The starting design was a 112-residue nanobody modelled against a mostly helical patch on an esterase from Pseudomonadota. Nothing was measured in a lab: every structure and outcome here was computed.

Target sequence: MKEALAALKTQFWHRREKLGPITDEQKLAEFITSRASMVGQTSLYGYIKTRAGTRFPELFKNDIFLASINIAKWQIWAACVSDLVVYTGNLFYREDVQATQIRATMRSVVSLILETVGSPEEAGPDFKQSIEMIKKRLSSCEFDGILELDTIFTQSPDALVHWSPIVDELKVLDEDIVRNSIRFRWQEPRRELREALQVGSLMNERPD

Starting nanobody: EVQLVESGGGLVQAGGSLRLSCVASGITIGSNLMAWYRQPPGNERDWVATIFGTDTYYADSVKGRFTVSRDNAKNTLYLQMNSLEPEDTATYYCWDFFYNIWGQGTLVTVSS

Folding the sequences together gives this model.
């Protein structure tokens, strides 16, 4: 009983150890990088674990599987970044930032993210194109302030289904459940962002 | 910059216990897929244990003796090693799968 209460208090203090305010583009880039990694990892590994069961760790001994999952983790991460930057852009729109400014700001944030992760060799030959598609999406999408999950969070569910190293026959059976699983995992990062993002401060970060 | 730093290794008598720590910086380890590996002197690196979310997995040679865990408040991964045997002598490495980074290792020597 006392150990359970102590564990609960620890979880409570960890949750109270909150994300600091997001007041500049660097902090926003760090948030997006981190949460894309978290959502991507938990979704990808959760799906593989569900299909592999107790054999999950043994898959990492296979070099072909390891190469496939290294590509998958980065492609899903890129799709997660894509969805979260568009979601963030809609939060800026709700604070009356003009679309032209939103696109410029979010492109700058994406550039900062790329400086941090670089070009991981294990991500495979298509990674640069996936990054360019993020920039293309930012140029062409409409920011209307609507936060509907099915219109914004489209890339990460598609990438999870496409890139997971699971046979196509099982993917067809799993598709709806898998898509919904990653959409659900976006709930906490979305809440964190809405609570921490200070659009006014971020838009004023260059007083000179 | 993402770093993993192991500690807690040392010399211990057979039957003894040690707890290894792996402190992460530059990332929040949260639910990350992370693992412990070990490299016995002059041998290849062997898998020891994996943690993913709250699920844990162990090599047959350490089941029942070793426990992997994490403390997210301290951003730290642990390996509790009990009933140590001389065959457990190795440099122990912490690994984060997503960033594909390794710590520098901590040496565990189990004497008879």
């Amino acid at each position: 009983m006392k150990e359970a209460l102590a564990a609960l208090k620890t979880q409570f203090w960890h949750r109270r150890e909150k994300l600091g305010p997001i007041t500049d583009e660097q902090k926003l880039a760090e948030f997006i990088t981190s949460r894309a990694s978290m959502v991507g990892q938990t979704s990808l590994y959760g799906y593989i674990k569900t299909r592999a069961g107790t054999r999950f760790p043994e898959l990492f001994k296979n070099d072909i599987f390891l190469a496939s999952i290294n590509i998958a983790k980065w492609q899903i991460w890129a799709a997660c970044v894509s969805d979260l930057v568009v979601y963030t852009g809609n939060l800026f729109y709700r604070e009356d930032v003009q679309a032209t400014q939103i696109r410029a700001t979010m492109r700058s944030v994406v550039s900062l993210i790329l400086e941090t992760v670089g070009s991981p060799e294990e991500a495979g030959p298509d990674f640069k194109q996936s990054i360019e598609m993020i920039k293309k999406r930012l140029s062409s999408c409409e920011f209307d302030g609507i936060l509907e999950l099915d219109t914004i969070f489209t890339q990460s569910p598609d990438a999870l289904v496409h890139w997971s190293p699971i046979v196509d026959e099982l993917k067809v059976l799993d598709e709806d459940i898998v898509r919904n699983s990653i959409r659900f995992r976006w709930q906490e990062p979305r809440r964190e962002l809405r609570e921490a993002l200070q659009v006014g401060s971020l838009m004023n970060e260059r007083p000179d | 910059e993402v770093q993993l730093v192991e500690s807690g290794g040392g010399l211990v008598q057979a039957g003894g216990s040690l707890r290894l720590s792996c402190v992460a910086s530059g990332i929040t380890i949260g639910s990350n897929l992370m693992a412990w590996y070990r490299q016995p002197p002059g041998n290849e690196r062997d898998w020891v244990a994996t943690i993913f979310g709250t699920d844990t997995y162990y090599a047959d040679s350490v089941k029942g003796r070793f426990t992997v865990s994490r403390d997210n408040a301290k951003n730290t991964l642990y390996l509790q090693m009990n009933s140590l045997e001389p065959e457990d002598t190795a440099t122990y490495y912490c690994w984060d799968f997503f960033y594909n980074i390794w710590g520098q290792g901590t040496l565990v020597t189990v004497s008879s």

Numbering is sequential along each chain, with no antibody scheme. The binder's Leu33, Phe52 and Phe97 gathered around the target's Tyr45, while its Trp47 and Tyr57 rested on target Pro57. Binder Phe98, in CDR3, reached toward target Trp74 and Trp77. The binder's Asn32, Asp55 and Asn100 made polar contacts with target Gln41, Lys49 and Glu122, respectively. This was the first working design.

Trial 1 was L33D+F97H. Leu33 in CDR1 had touched the target's Tyr45, Phe56 and Phe60, and Phe97 had touched its Tyr45, Phe60, Ile69 and Lys73. Against the working design, the pair likely lost on binding by a wide margin. No reliable pose emerged. Putting polar groups, one of them charged, against aromatic rings probably meant shedding water with little in return.

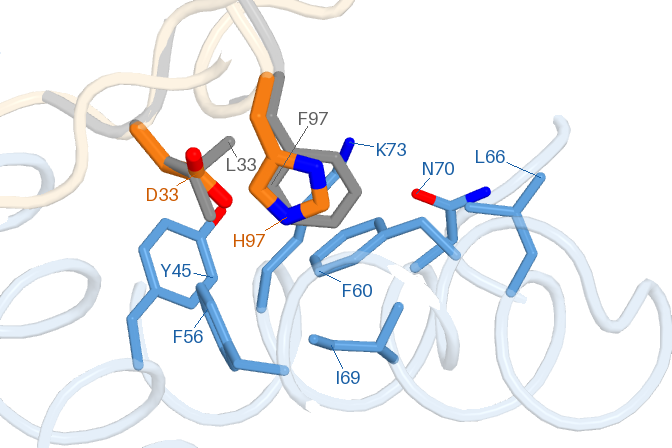
L33D+F97H overlaid on the earlier pose near target Tyr45, Phe56 and Phe60, with old side chains gray, new ones orange and target residues blue. Throughout, dashed lines are the polar contacts of just the one model drawn; the text goes by what most predictions agree on, which may be fewer bonds.

Trial 2, F52L+F97Y, changed Phe97 along with Phe52 in CDR2, which had lain across target Thr42, Tyr45, Gly46 and Lys49. Computationally, this binder bound far less favorably than the working design, and its placement was uncertain. Leucine may have covered the helix less well than a flat ring, or the tyrosine hydroxyl may have lacked a partner.

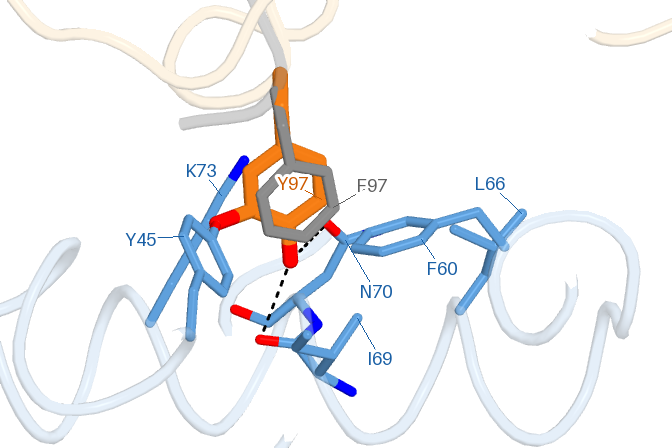
F97Y beside target Tyr45, Phe60 and Ile69.

Trial 3 was Y57Q+Y99Q. Tyr57 in CDR2 had leaned on target Phe56 and Pro57, whereas Tyr99 in CDR3 had only grazed target Ser37. This form was predicted to perform much worse than the working design. It had no dependable pose. Losing the ring against proline was a plausible cause, though the two mutations were not separated.

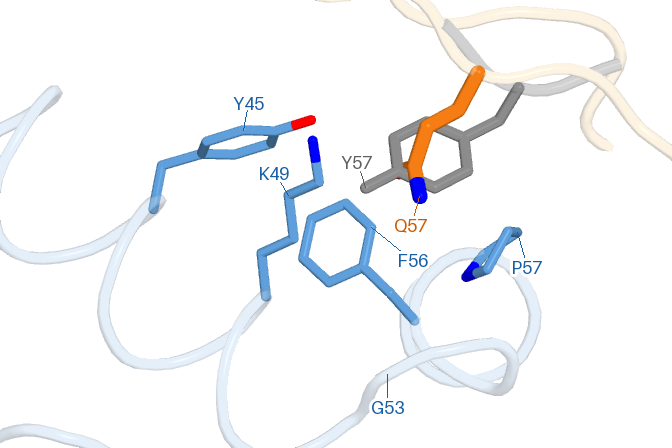
Y57Q near target Lys49, Phe56 and Pro57.

Trial 4, F98Y+N100V, stayed within CDR3. Phe98 had contacted target Ser37, Gln41, Lys73, Trp74 and Trp77, and Asn100 had hydrogen-bonded to target Glu122. The variant was expected to bind far worse. Its contacts could not be assigned, but a valine side chain cannot make that hydrogen bond, and a hydroxyl at the ring's tip may have fitted poorly.

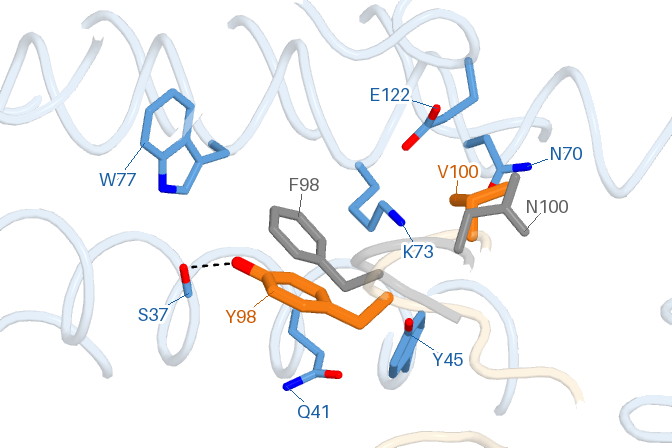
F98Y+N100V with target Gln41, Lys73, Trp77 and Glu122.

Trial 5, F52G+F97L, replaced two binder rings that had flanked target Tyr45. Against the working design, it likely lost heavily on binding. No convincing complex was found. Glycine has no side chain and leucine is smaller than phenylalanine, so lost packing was the natural suspect.

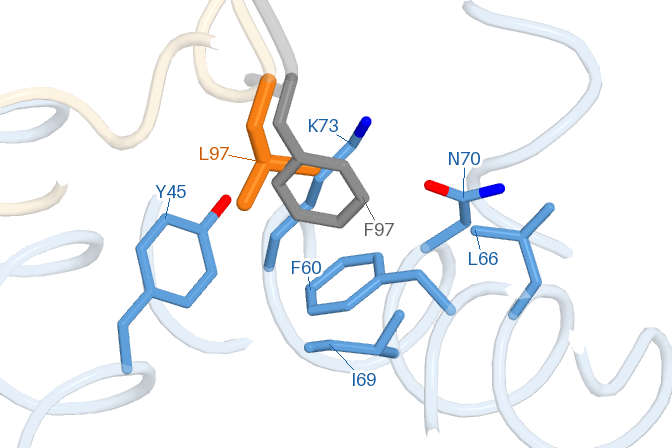
F97L superimposed on the earlier pose, near target Tyr45, Phe60 and Ile69.

Trial 6 was N32T+F98Y. Both old residues had touched target Gln41, with Asn32 in CDR1 also hydrogen-bonding to it. In the computation, this binder compared very unfavorably with the working design and had no clear pose. Threonine may have been too short for the bond, although F98Y, shared with trial 4, could also have been responsible.

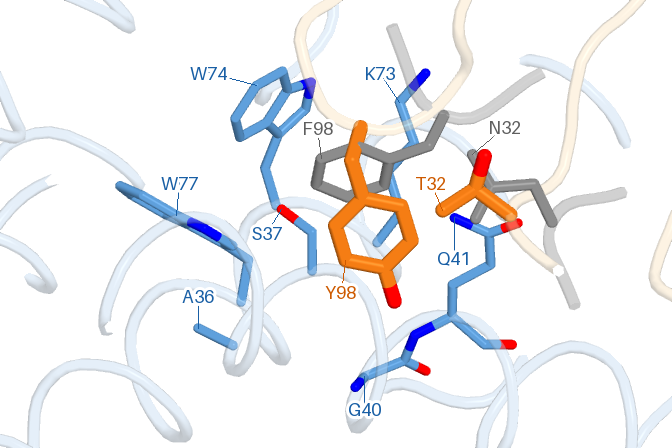
N32T+F98Y around target Ser37, Gln41 and Trp77.

Trial 7, Y57D+F97W, altered the ring on target Phe56 and Pro57 and the ring on target Tyr45 and Phe60. This form performed worse than the working design in the prediction, though less drastically than the earlier variants. With the pose unresolved, the reasons were guesses: aspartate suits a nonpolar patch poorly, and tryptophan may have crowded its neighbors.

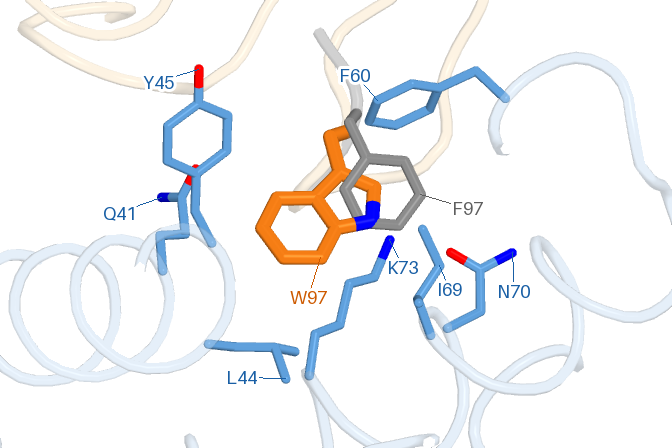
F97W among target Leu44, Tyr45, Phe60 and Lys73.

Trial 8, N32Y+F98L, again changed two residues that had met target Gln41. The variant's predicted binding was far worse, and it could not be placed reliably. A bulky tyrosine may have disrupted the small amide's contact, while leucine may have underfilled the space beside the target's tryptophans.

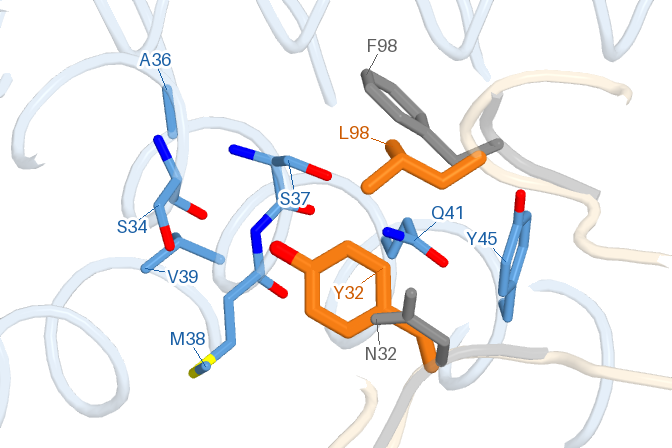
N32Y+F98L laid over the earlier pose, with target Ser37, Gln41 and Tyr45.

Trial 9 was T28G+Y57F. Thr28 in CDR1 had made no consistent contact, and Tyr57 had rested on target Phe56 and Pro57. Against the working design, the pair likely won on binding, and both mutations were carried forward. Phe57 kept those contacts and added target Lys49, while binder Phe97 picked up target Asn70. Gly28 still had no regular partner. Dropping the hydroxyl may have let the ring settle against the hydrocarbon stem of the lysine, although an effect of glycine on the loop could not be excluded.

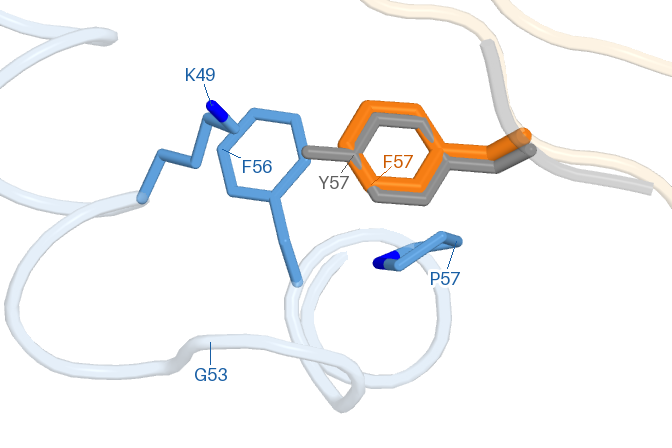
Y57F beside target Lys49, Gly53, Phe56 and Pro57.

Trial 10 was D55S+F98Y. Asp55 in CDR2 had formed a salt bridge with target Lys49, and Phe98 had sat against target Lys73, Trp74 and Trp77. Computationally, this binder bound much less favorably than the new working design. No trustworthy pose resulted. Serine removed the charge needed for the bridge, but F98Y had now accompanied large losses with three different partners, which cast suspicion on it too.

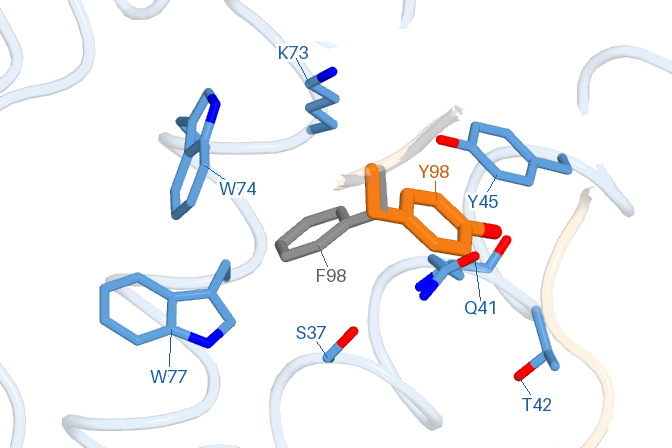
F98Y mapped onto the earlier pose, near target Lys73, Trp74 and Trp77.

Trial 11 was G30R+F97L. Gly30 in CDR1 had no lasting contact, while Phe97 had touched target Tyr45, Phe60, Ile69, Asn70 and Lys73. This form was modelled as performing worse than the working design. Leu97 kept Tyr45, Phe60 and a backbone hydrogen bond to Lys73, but lost the packing against Ile69, Asn70 and Lys73. Arg30 landed near the target's Arg35. Reduced packing, charge repulsion or both probably outweighed new contacts from binder Trp47 to target Lys61 and from binder Phe52 to target Phe56.

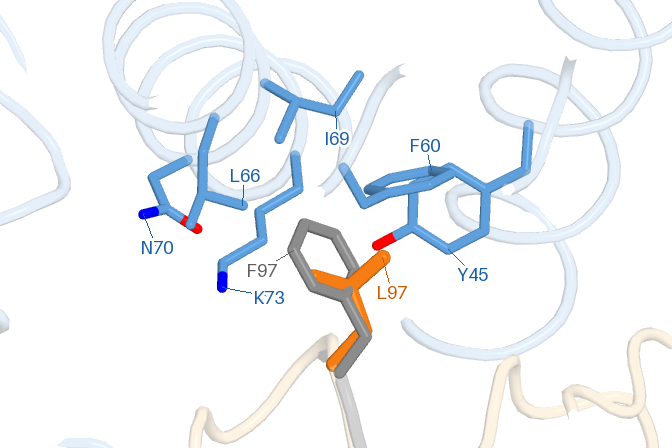
F97L with target Tyr45, Phe60, Ile69, Asn70 and Lys73.

Trial 12, D55E+F97L, changed the salt-bridge partner of target Lys49 and the ring on target Tyr45 and Phe60. The variant was predicted to bind far worse, with no settled pose. Glutamate preserved the charge, but its extra length may have misplaced the carboxylate, adding to any cost of leucine.

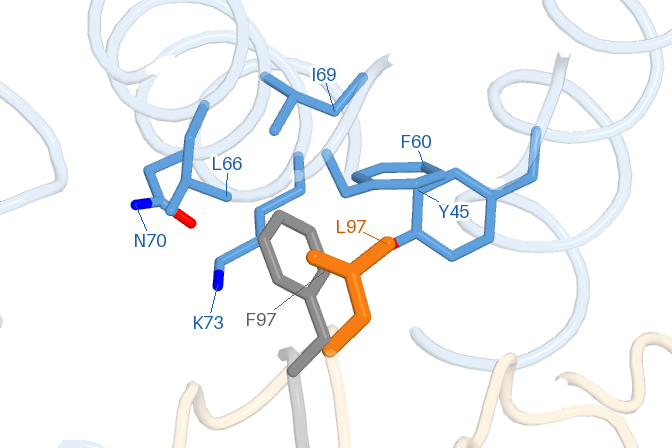
F97L near target Phe60, Leu66 and Ile69.

Trial 13 was L33F+F57Y. Leu33 had nestled against target Tyr45, Phe56 and Phe60, with a backbone hydrogen bond to target Gln41. Phe57 had touched target Lys49, Phe56 and Pro57. Against the working design, this pair likely lost on binding. Phe33 kept the same partners as leucine, whereas Tyr57 lost Lys49. That mirrored trial 9 and supported phenylalanine at 57, though the extra bulk at 33 may also have mattered.

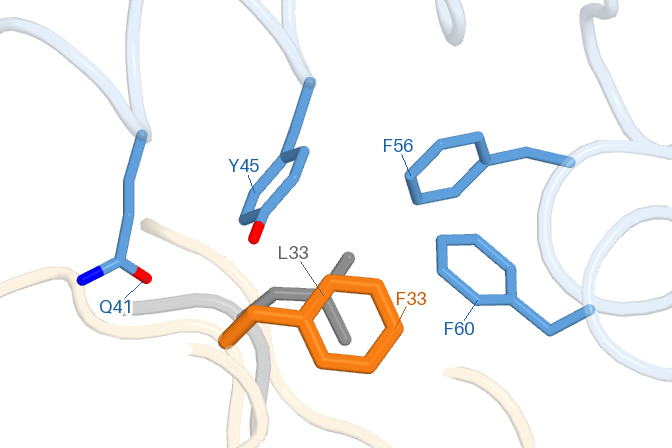
L33F facing target Gln41, Tyr45, Phe56 and Phe60.

Trial 14 was F52M+F97L. Phe52 had covered target Thr42, Tyr45 and Gly46, and Phe97 had shared that tyrosine. The computed binding compared very unfavorably with the working design's, and the arrangement was too uncertain to read. Both replacements were hydrophobic, which suggested that ring shape mattered as well as greasiness at one or both sites.

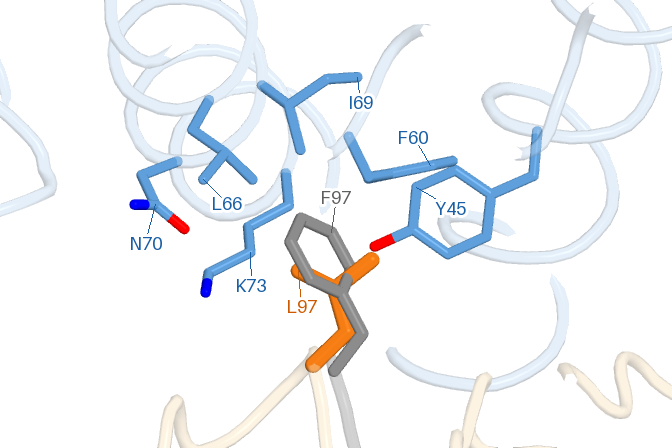
F97L alongside target Tyr45, Phe60 and Lys73.

Trial 15, F97Y+F98E, changed adjacent CDR3 rings that had both pressed against target Lys73 and hydrogen-bonded to it through their backbones. This form was expected to perform far worse than the working design. It gave no credible pose. Glutamate can pair with lysine, but here it probably could not make up for a lost ring beside the target's tryptophans, and Tyr97 may have added to the cost.

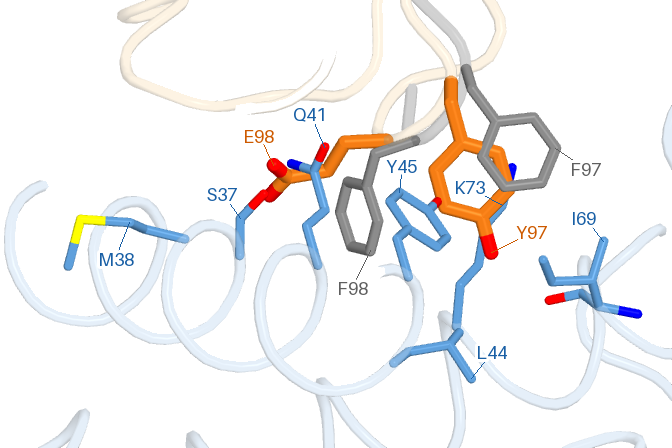
F97Y+F98E set onto the earlier pose, with target Gln41, Tyr45 and Lys73.

Trial 16 was T54S+F98W. Thr54 in CDR2 had no persistent contact, and Phe98 had touched target Ser37, Gln41, Lys73, Trp74 and Trp77. The variant was predicted to bind far better and became the working design. The pose shifted. Trp98 gained a hydrogen bond to target Ser37 and packing against target Gly40 and Tyr45, giving up only Trp74. Binder Phe97 lost target Ile69, Asn70 and its backbone bond to Lys73. Since Ser54 also lacked a regular partner, the likelier source of the gain was tryptophan, with its broader ring and NH donor, although it was never tested alone.

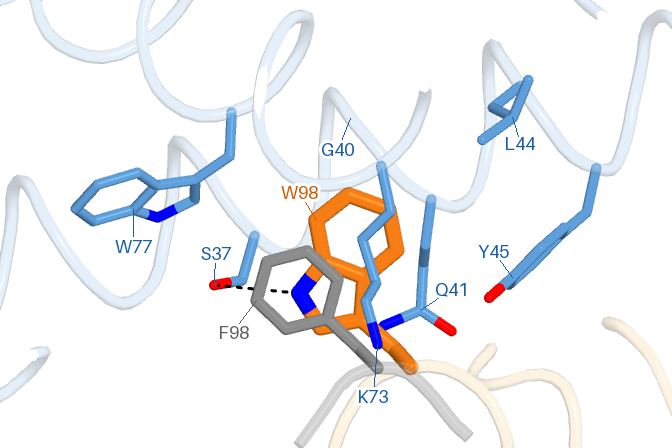
F98W among target Ser37, Gly40, Gln41, Tyr45 and Trp77.

Trial 17 was T56I+Y99R. Thr56 in CDR2 had no stable contact, while Tyr99 by now rested against target Ser37. Against the working design, the pair likely lost badly on binding. No pose was firm enough to explain why. Arginine may have been a poor substitute for the ring, or isoleucine may have disturbed CDR2.

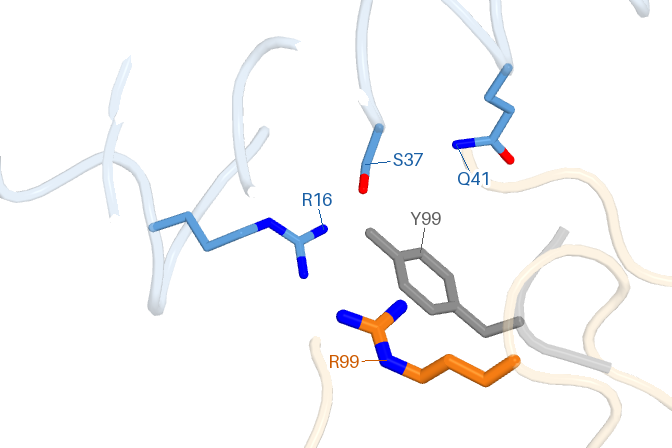
Y99R near target Arg16, Ser37 and Gln41.

The best design overall came from trial 16 and carried T28G+T54S+Y57F+F98W. Its predicted binding was far better than the starting design's, with moderate confidence in the modelled interface.

Final nanobody: EVQLVESGGGLVQAGGSLRLSCVASGIGIGSNLMAWYRQPPGNERDWVATIFGSDTFYADSVKGRFTVSRDNAKNTLYLQMNSLEPEDTATYYCWDFWYNIWGQGTLVTVSS

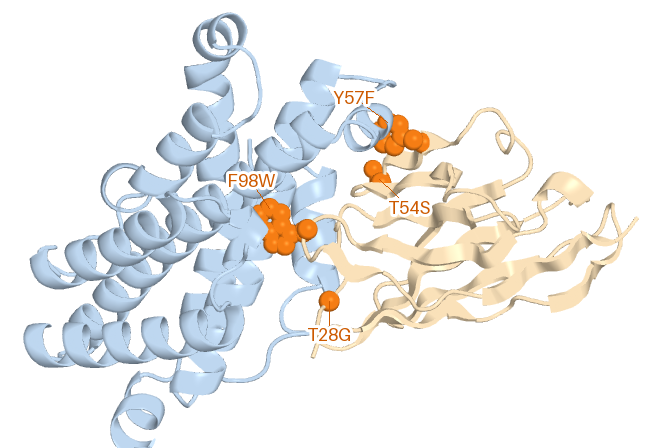
The whole final complex, with the target pale blue, the binder pale orange and the side chains that differ from the start as orange spheres.

Taken together, the predictions favored a hydrophobic, largely aromatic binder face over the target's Tyr45, Phe56 and Phe60. On the binder, that meant leucine at 33 and phenylalanine at 52, 57 and 97, with framework Trp47 beside target Pro57. At 98 they favored tryptophan, which spanned target Gly40, Tyr45 and Trp77 while hydrogen-bonding to Ser37. Around that core, the best design kept Asn32 for target Gln41, Asp55 for target Lys49, Tyr99 for target Ser37 and Asn100 for target Glu122.

Because mutations always came in pairs, these preferences remained inferences. With that caveat, the predictions argued against charged or small replacements in the core, tyrosine in place of phenylalanine at 57, 97 or 98, extra bulk at 33 or 97, and a positive charge near the target's Arg35.